# Fitting a minibinder to the helical face of a winged helix-turn-helix regulator

The surface covered by this binder consists of a long helical stretch near the target's C-terminus and a short segment at its N-terminus. Leucines and aromatic rings lie along it, interspersed with aspartates and arginines. The target is a winged helix-turn-helix transcriptional regulator from Rhodocyclales, and the binder is an 84-residue minibinder that meets it mainly through its first two helices. All structures and outcomes here are computed predictions, and none comes from an assay.

Target sequence: MDKTFFALSHPTRRALLERLAGGDLTIGEAADGLGDSPSQITKHVRILESAGLVARRREGRTHRLRFNAGPIDEALGWLGRQRAFWDGRLDALADYLDGQDRRDG

Starting binder sequence: DFEEEFPEFNAAMYAILAAALKELGGDKKAQKKFIKPFRKLIRSILESLLTQGFYAFTPEGVFSNPAFREFAKEIPDFLEKLFA

Predicted complex (target, then binder):
Amino acid sequence: MDKTFFALSHPTRRALLERLAGGDLTIGEAADGLGDSPSQITKHVRILESAGLVARRREGRTHRLRFNAGPIDEALGWLGRQRAFWDGRLDALADYLDGQDRRDG
Amino acid sequence: DFEEEFPEFNAAMYAILAAALKELGGDKKAQKKFIKPFRKLIRSILESLLTQGFYAFTPEGVFSNPAFREFAKEIPDFLEKLFA
Repeated sequence: MDKTFFALSHPTRRALLERLAGGDLTIGEAADGLGDSPSQITKHVRILESAGLVARRREGRTHRLRFNAGPIDEALGWLGRQRAFWDGRLDALADYLDGQDRRDG
Repeated sequence: DFEEEFPEFNAAMYAILAAALKELGGDKKAQKKFIKPFRKLIRSILESLLTQGFYAFTPEGVFSNPAFREFAKEIPDFLEKLFA
């Protein structure tokens, strides 16, 4: 999961994933118009592959990239649980303080 | 590693909350006013994971978070007490 958050923390990598969500693409197609150098794109793709967000598939002489949403779904689930955990703790604190106010009041 | 880092984050946020509540003393009205800014801070740090990764959890990442400045307005000497 830490690789997922690292992979998502760069705007170029987010743009690559958005394009791949629309269908499998070659690296060149996915990177078209992003402005990054070929070596920068290669590094970004390797980071995405390491996180499991992109799978590479050889088709004859070309390589195609595919988006895998699984790691993102896991990260979103975790974020939702952390927000719910803290909301519950802060709600309980607020309720405790309201009870103290009534006793003091 | 990831689970280890996030338990440390929760512990750090509990420490921040505890220090802030202690600084406000027994003033229950001031303590209640603190909850909303602190909730915003937590949510903003968690959202920053999507753009900054683990930097969002570092002291530099937390202190540079815009929601931290709103939170710190409620407790002027907060940083000194956090790292005392």

Each round makes one or more substitutions in the parent, the best design so far, and is judged against it. Substitutions always belong to the binder.

## Helix 2 and its neighbours

Round 1 makes R39->K, and the variant, modelled with the target, is seemingly a weaker binder. In the parent, R39 on helix 2 forms salt bridges with target D87 and D91 and lies against L90. The variant has no reliable docked pose. Lysine keeps the charge, so the likely shortfall is geometric: arginine's longer reach and broad guanidinium group are better suited to spanning neighbouring carboxylates.

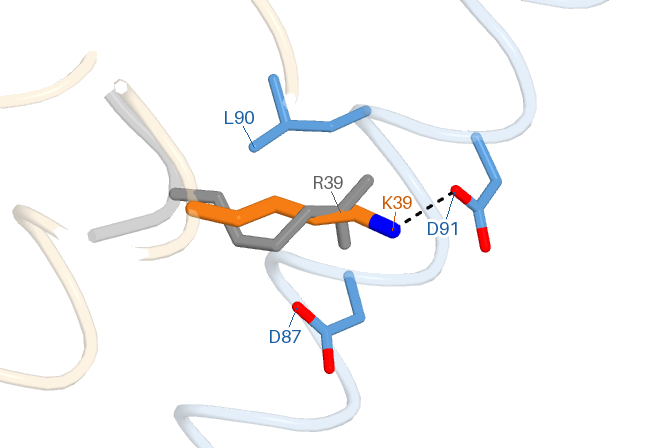
R39->K beside target D87, L90 and D91, with the old side chain gray, the new one orange and target residues blue. Each close-up shows one of several predicted models, with close polar atoms joined by dashes; some don't hold up in repeat predictions, and the text doesn't count them.

Round 2 combines Q31->E, L46->I, T51->E and F54->L, and predicted binding is tentatively reduced. Parent L46 nestles among target W78, L79, Q82 and R83. Binder Q31 grazes target L97, T51 brushes S9 and R14, and F54, in the loop after helix 2, rests on D2. Isoleucine branches close to the backbone and may fit the L46 site poorly, but the variant cannot be placed with confidence and no substitution can be singled out.

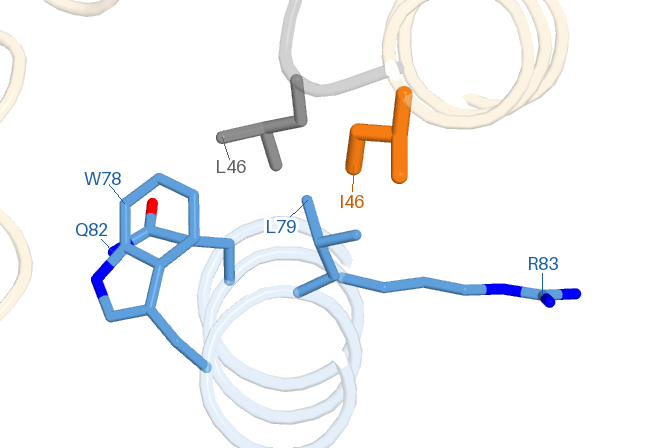
L46->I with target W78, L79, Q82 and R83.

Round 3 brings F6->Y, M13->Y, K32->R and L50->I, together likely detrimental to binding. On the parent's helix 1, F6 meets target W78 and M13 meets W86. On helix 2, K32 lies along target L97 and pairs with D98, while L50 contacts F5 and L79. Added hydroxyls or altered shapes could disturb these fits, though without a dependable pose the cause stays open.

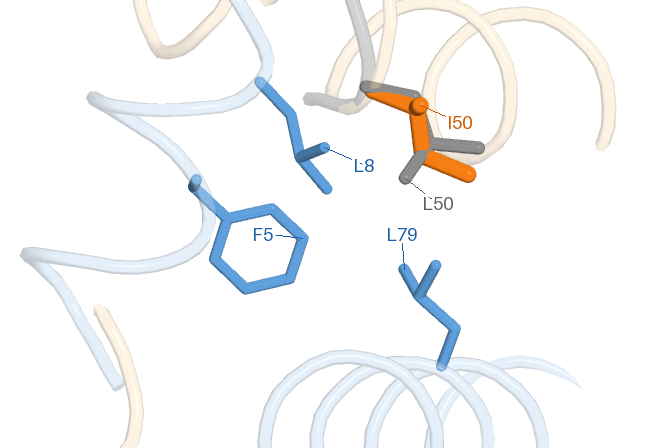
L50->I with target F5, L8 and L79.

Round 4 pairs I42->V with L50->F, which, per the model, probably leaves affinity unaltered. The smaller V42 still touches target W86. F50 keeps target F5 and L79 and also reaches L8 and L76, so this hydrophobic patch apparently has room for a ring. The wider contact brings no net benefit, although the substitutions could be offsetting each other. The parent stays.

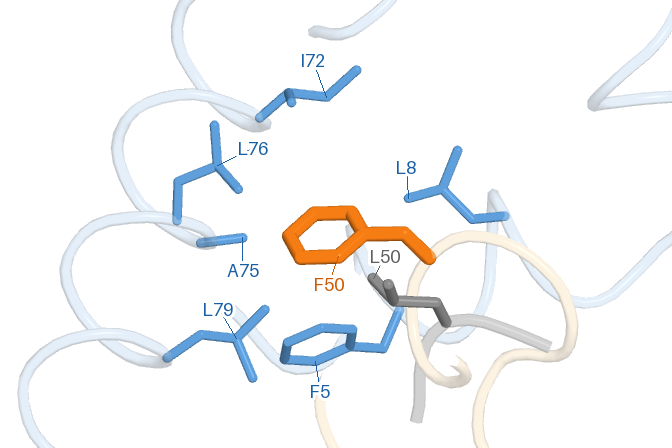
L50->F with target F5, L8, I72, A75, L76 and L79.

Round 5 makes R39->I and R43->Y, and the predicted binding call is a large loss. Both arginines pair with target D87 in the parent, where R39 also reaches D91 and R43 lies against the like-charged R83. Neither replacement can form a salt bridge, and no credible pose emerges. Leaving the aspartates without positive partners is a plausible cause.

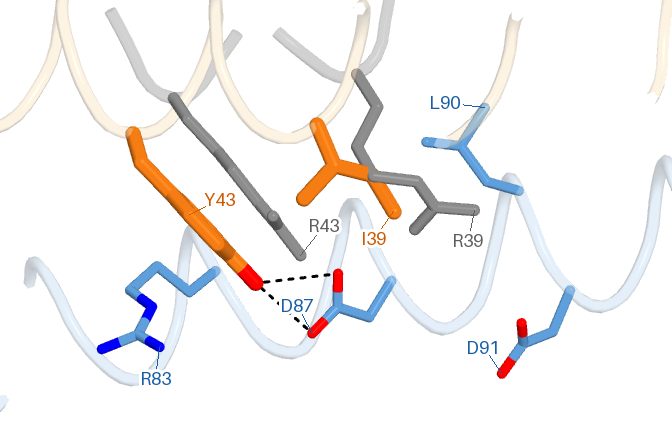
R43->Y and R39->I with target R83, D87, L90 and D91.

Round 6 yields the R39->L, F54->D variant, which appears in the model to be a weaker binder. Leucine might suit target L90 but cannot replace the salt bridges to D87 and D91. Position 54, meanwhile, gains a negative charge where it neighbours target D2. Either change could be responsible, and the variant's placement is too uncertain to tell.

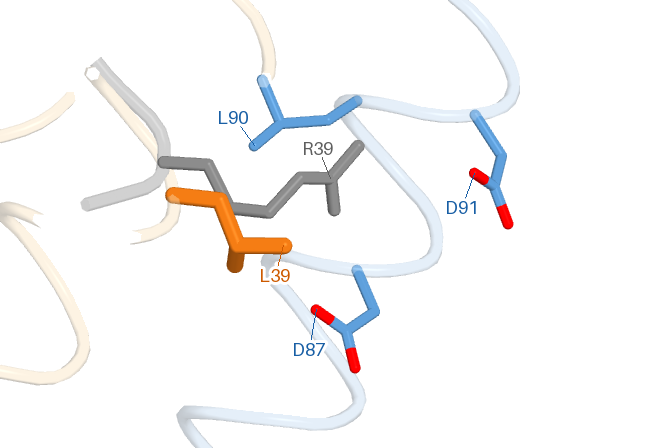
R39->L with target D87, L90 and D91.

## Around the target's W86

Round 7 makes F38->D, after which predicted binding is sharply reduced. The parent's F38, on helix 2, covers target W86 and L90, and the variant has no trustworthy pose. Aspartate removes a broad nonpolar surface and brings charge to a greasy site near the target's own acids, which probably explains the size of the drop.

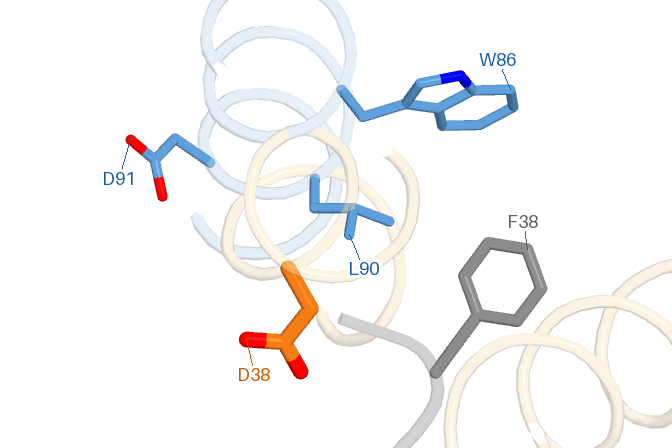
F38->D with target W86, L90 and D91, the variant laid onto the earlier design's pose.

Round 8 makes Y14->G, which is likely neutral for binding. Y14, on helix 1, leans on target W86 and R89 and hydrogen-bonds to R89, whereas glycine only skims W86. These contacts therefore seem dispensable, a reminder that an interaction can be visible without contributing much. The parent is kept.

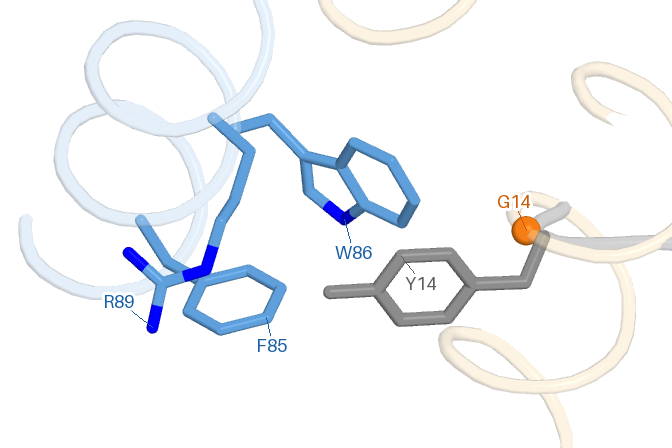
Y14->G with target F85, W86 and R89.

## Along helix 2, from target F5 to L97

Round 9 combines Q31->K with L50->I, and in the model this probably lowers affinity. Parent Q31 has only a glancing contact with target L97, while L50 sits against F5 and L79. No firm pose is found. Rounds 3 and 9 share L50->I, which casts suspicion on isoleucine's shape here, but neither isolates it.

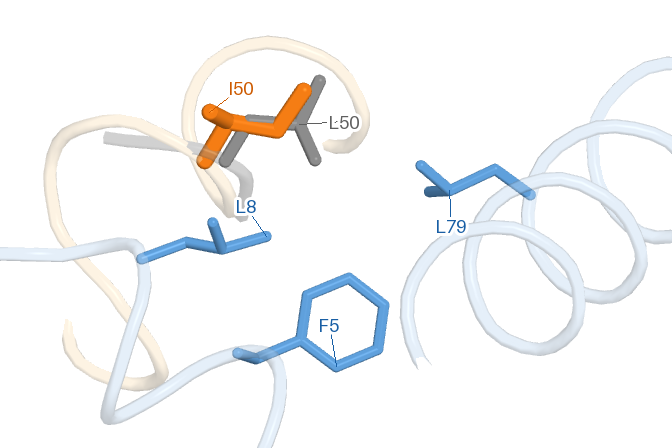
L50->I with target F5, L8 and L79.

Round 10 makes L50->R alone, and the computed call is a loss of binding. Leucine's partners, target F5 and L79, offer nothing to balance a charge, and the variant does not dock convincingly. Since phenylalanine is tolerated in round 4, polarity seems a likelier problem than bulk alone.

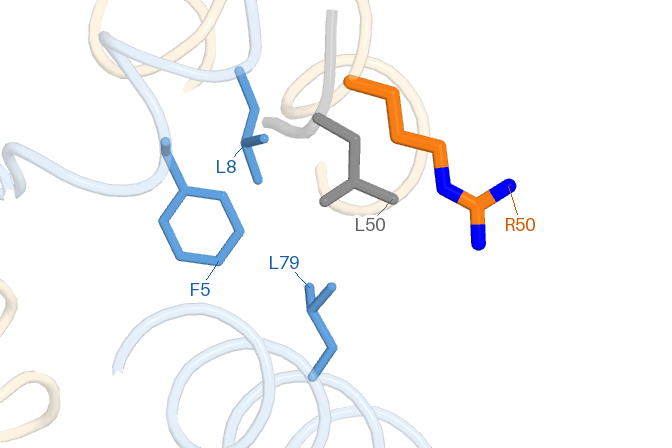
L50->R with target F5, L8 and L79.

Round 11 gives the R43->H variant, seemingly a stronger binder when modelled in complex. R43 pairs with target D87 but crowds the positive R83. H43 still lies against R83 and hydrogen-bonds to both. Binder E47 also gains a salt bridge to target R83, while L46 loses touch with W78. A compact, largely neutral polar ring probably relieves the repulsion while still engaging D87. This variant becomes the parent.

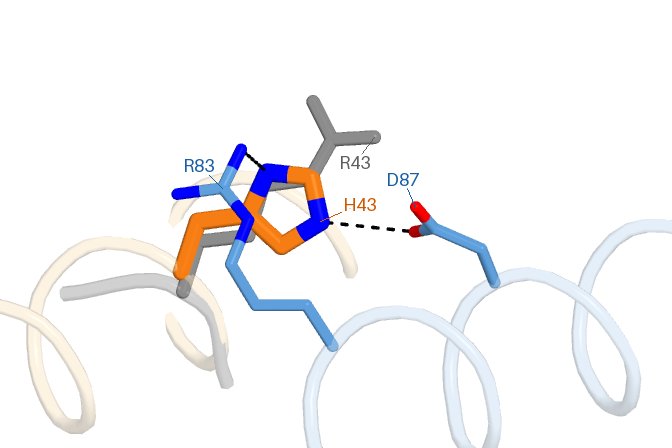
R43->H with target R83 and D87.

## The target's N-terminal end and the binder's periphery

Round 12 makes D1->S, F2->V, Y14->F and L49->A, and predicted binding is tentatively improved. In the current parent, F2 rests on target R81, whereas V2 meets F5 and W78 and makes a backbone hydrogen bond to D2. S1 brushes target D2, where binder D1 has no steady contact. F14 keeps target F85 and W86 but gives up the hydrogen bond to R89. A49 retains target F5 and releases W78 and L79.

Elsewhere, binder F6 gains target Q82, and Q31 settles against L97. Smaller side chains and one less acid may let this end sit closer, but the credit belongs to the set, and all four substitutions are carried forward.

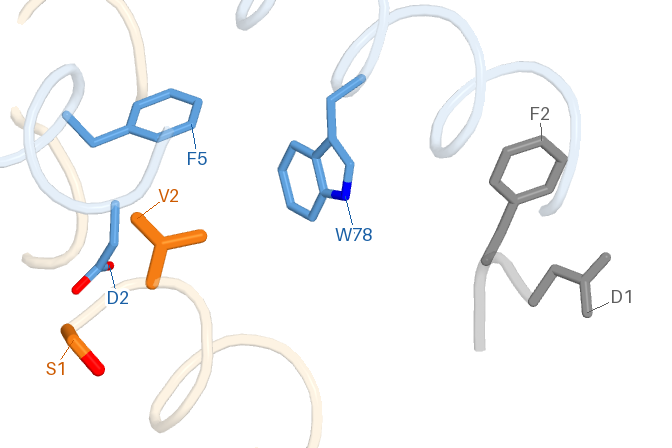
F2->V and D1->S with target D2, F5 and W78, the old binder laid onto the new pose.

Round 13 makes F54->L, which is likely beneficial for binding relative to the parent. In this background the loop phenylalanine only grazes target F5 and F6, and leucine just as lightly touches D2 and F5. Such faint contacts do not explain the gain. The same substitution belongs to the losing set in round 2, showing how little a group result says about each member. L54 joins the parent.

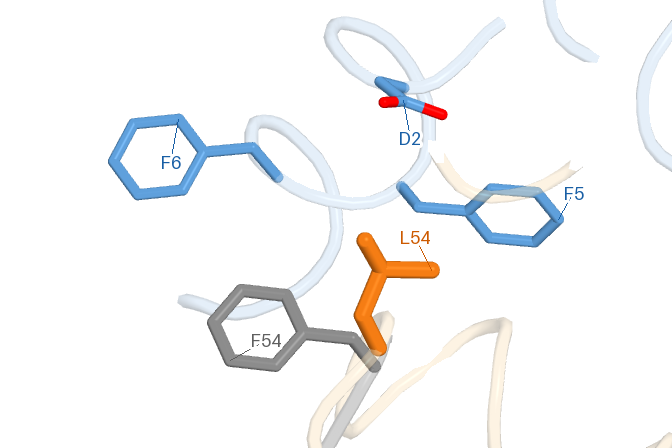
F54->L with target D2, F5 and F6.

Round 14 pairs K28->V with L50->Y, and the model suggests much lower affinity. K28, on helix 2, touches target Q100, and V28 adds L97 and D101. Y50 meets target L76 and L79, as leucine does in this parent. Binder L54 gains target D2, while T51 loses R14. The contacts alone do not account for so large a drop. Burying a hydroxyl among leucines may be costly, as may removing a positive charge near target D101.

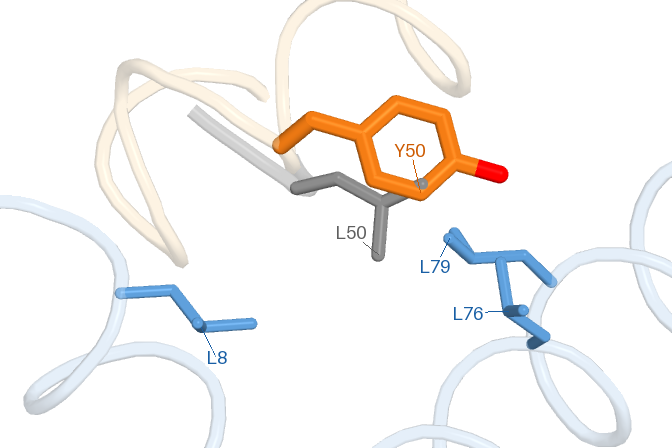
L50->Y with target L8, L76 and L79.

Round 15 makes F34->A and E80->R, and the predicted binding call is a gain. Neither position 34 on helix 2 nor position 80 on helix 5 steadily contacts the target, before or after. Binder E3 does pick up target W78, and L54 settles on D2. The effect is presumably indirect, perhaps through the binder's internal packing or overall charge. Both substitutions are kept.

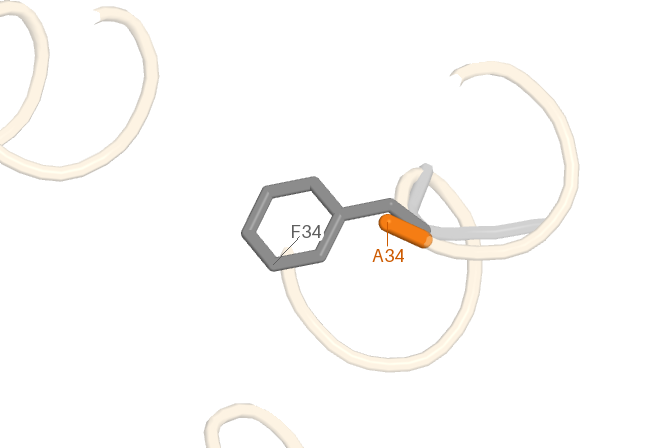
F34->A, with no target residue close enough to be drawn.

Round 16 produces the F57->L variant, which is modelled as a seemingly much weaker binder. This loop phenylalanine only brushes target W78 and L79, and leucine has no steady contact. That difference seems too small to explain the result, so the ring may be supporting the binder's own structure behind the interface.

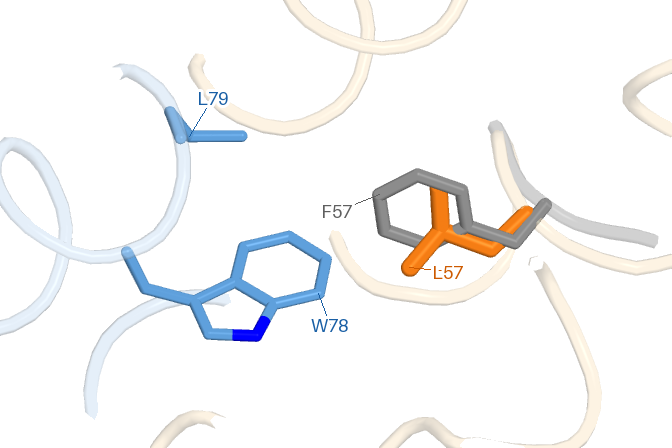
F57->L with target W78 and L79.

Round 17 combines Q31->S, R39->E, A49->D and F57->L, and predicted binding is greatly reduced. No reliable pose remains. E39 puts an acid where arginine pairs with target D87 and D91, and D49 puts charge where alanine touches F5. Q31 is only a marginal neighbour of target L97. Since F57->L is already very costly alone, the damage cannot be assigned to the new acids, unpromising as they look.

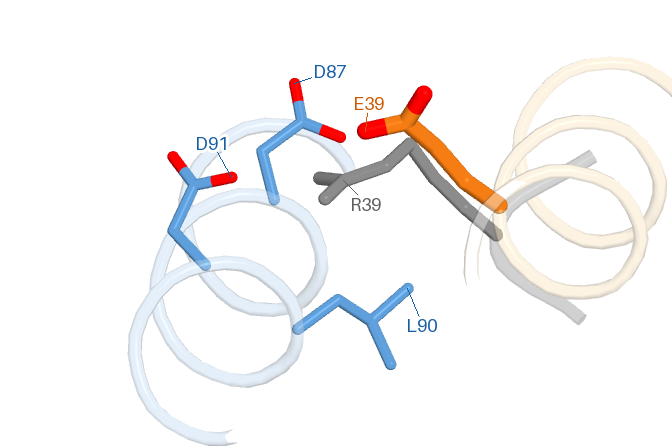
R39->E with target D87, L90 and D91.

Round 18 makes K29->H, which is likely neutral for binding. Both lysine and histidine, near the start of helix 2, make only fleeting contact with target D101, so the charge here probably matters little. The parent is unchanged.

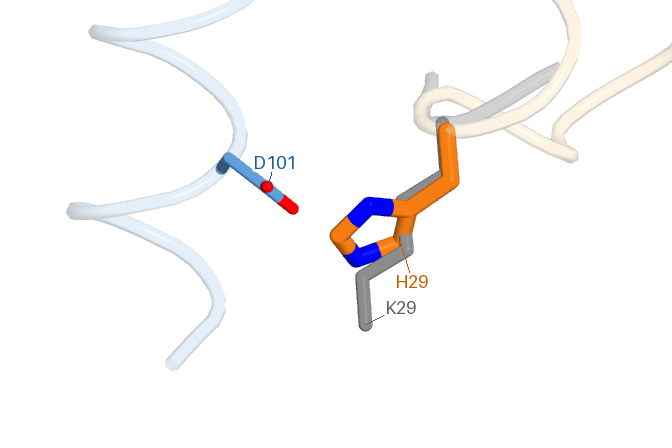
K29->H with target D101.

## What this surface asks of a binder

The best design comes from round 15 and carries D1->S, F2->V, Y14->F, F34->A, R43->H, L49->A, F54->L and E80->R. It is predicted to bind far better than the start, with a confidently modelled interface.

Final binder sequence: SVEEEFPEFNAAMFAILAAALKELGGDKKAQKKAIKPFRKLIHSILESALTQGLYAFTPEGVFSNPAFREFAKEIPDFLRKLFA

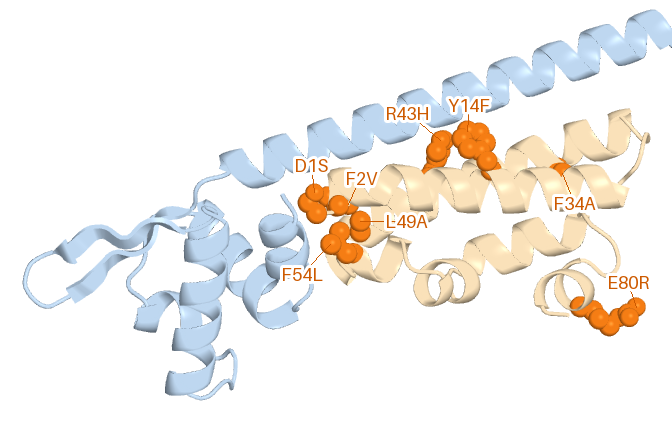
The whole final complex, with the target pale blue, the binder pale orange and side chains that differ from the start as orange spheres.

The predictions favor a nonpolar strip along helix 2. Binder F38 covers target W86 and L90, flanked by I35 and I42, while L46 and L50 meet the region around target L79. Helix 1 adds F6 against target W78, and N10, M13 and F14 around W86, although position 14 seems forgiving. Near the target's N-terminus, small residues at binder positions 2 and 49 are favored as part of a set, along with leucine at 54.

Among polar positions, the predictions favor arginine at 39 for target D87 and D91, and histidine at 43 between target R83 and D87. Binder K32 retains its salt bridge to target D98, though it is never tested alone. They disfavor an acid at 38, charge at 50, even the conservative lysine at 39, and trading F57 for leucine despite its faint contact. Isoleucine and tyrosine at 50 also warrant caution, since each appears only in combinations predicted to bind worse.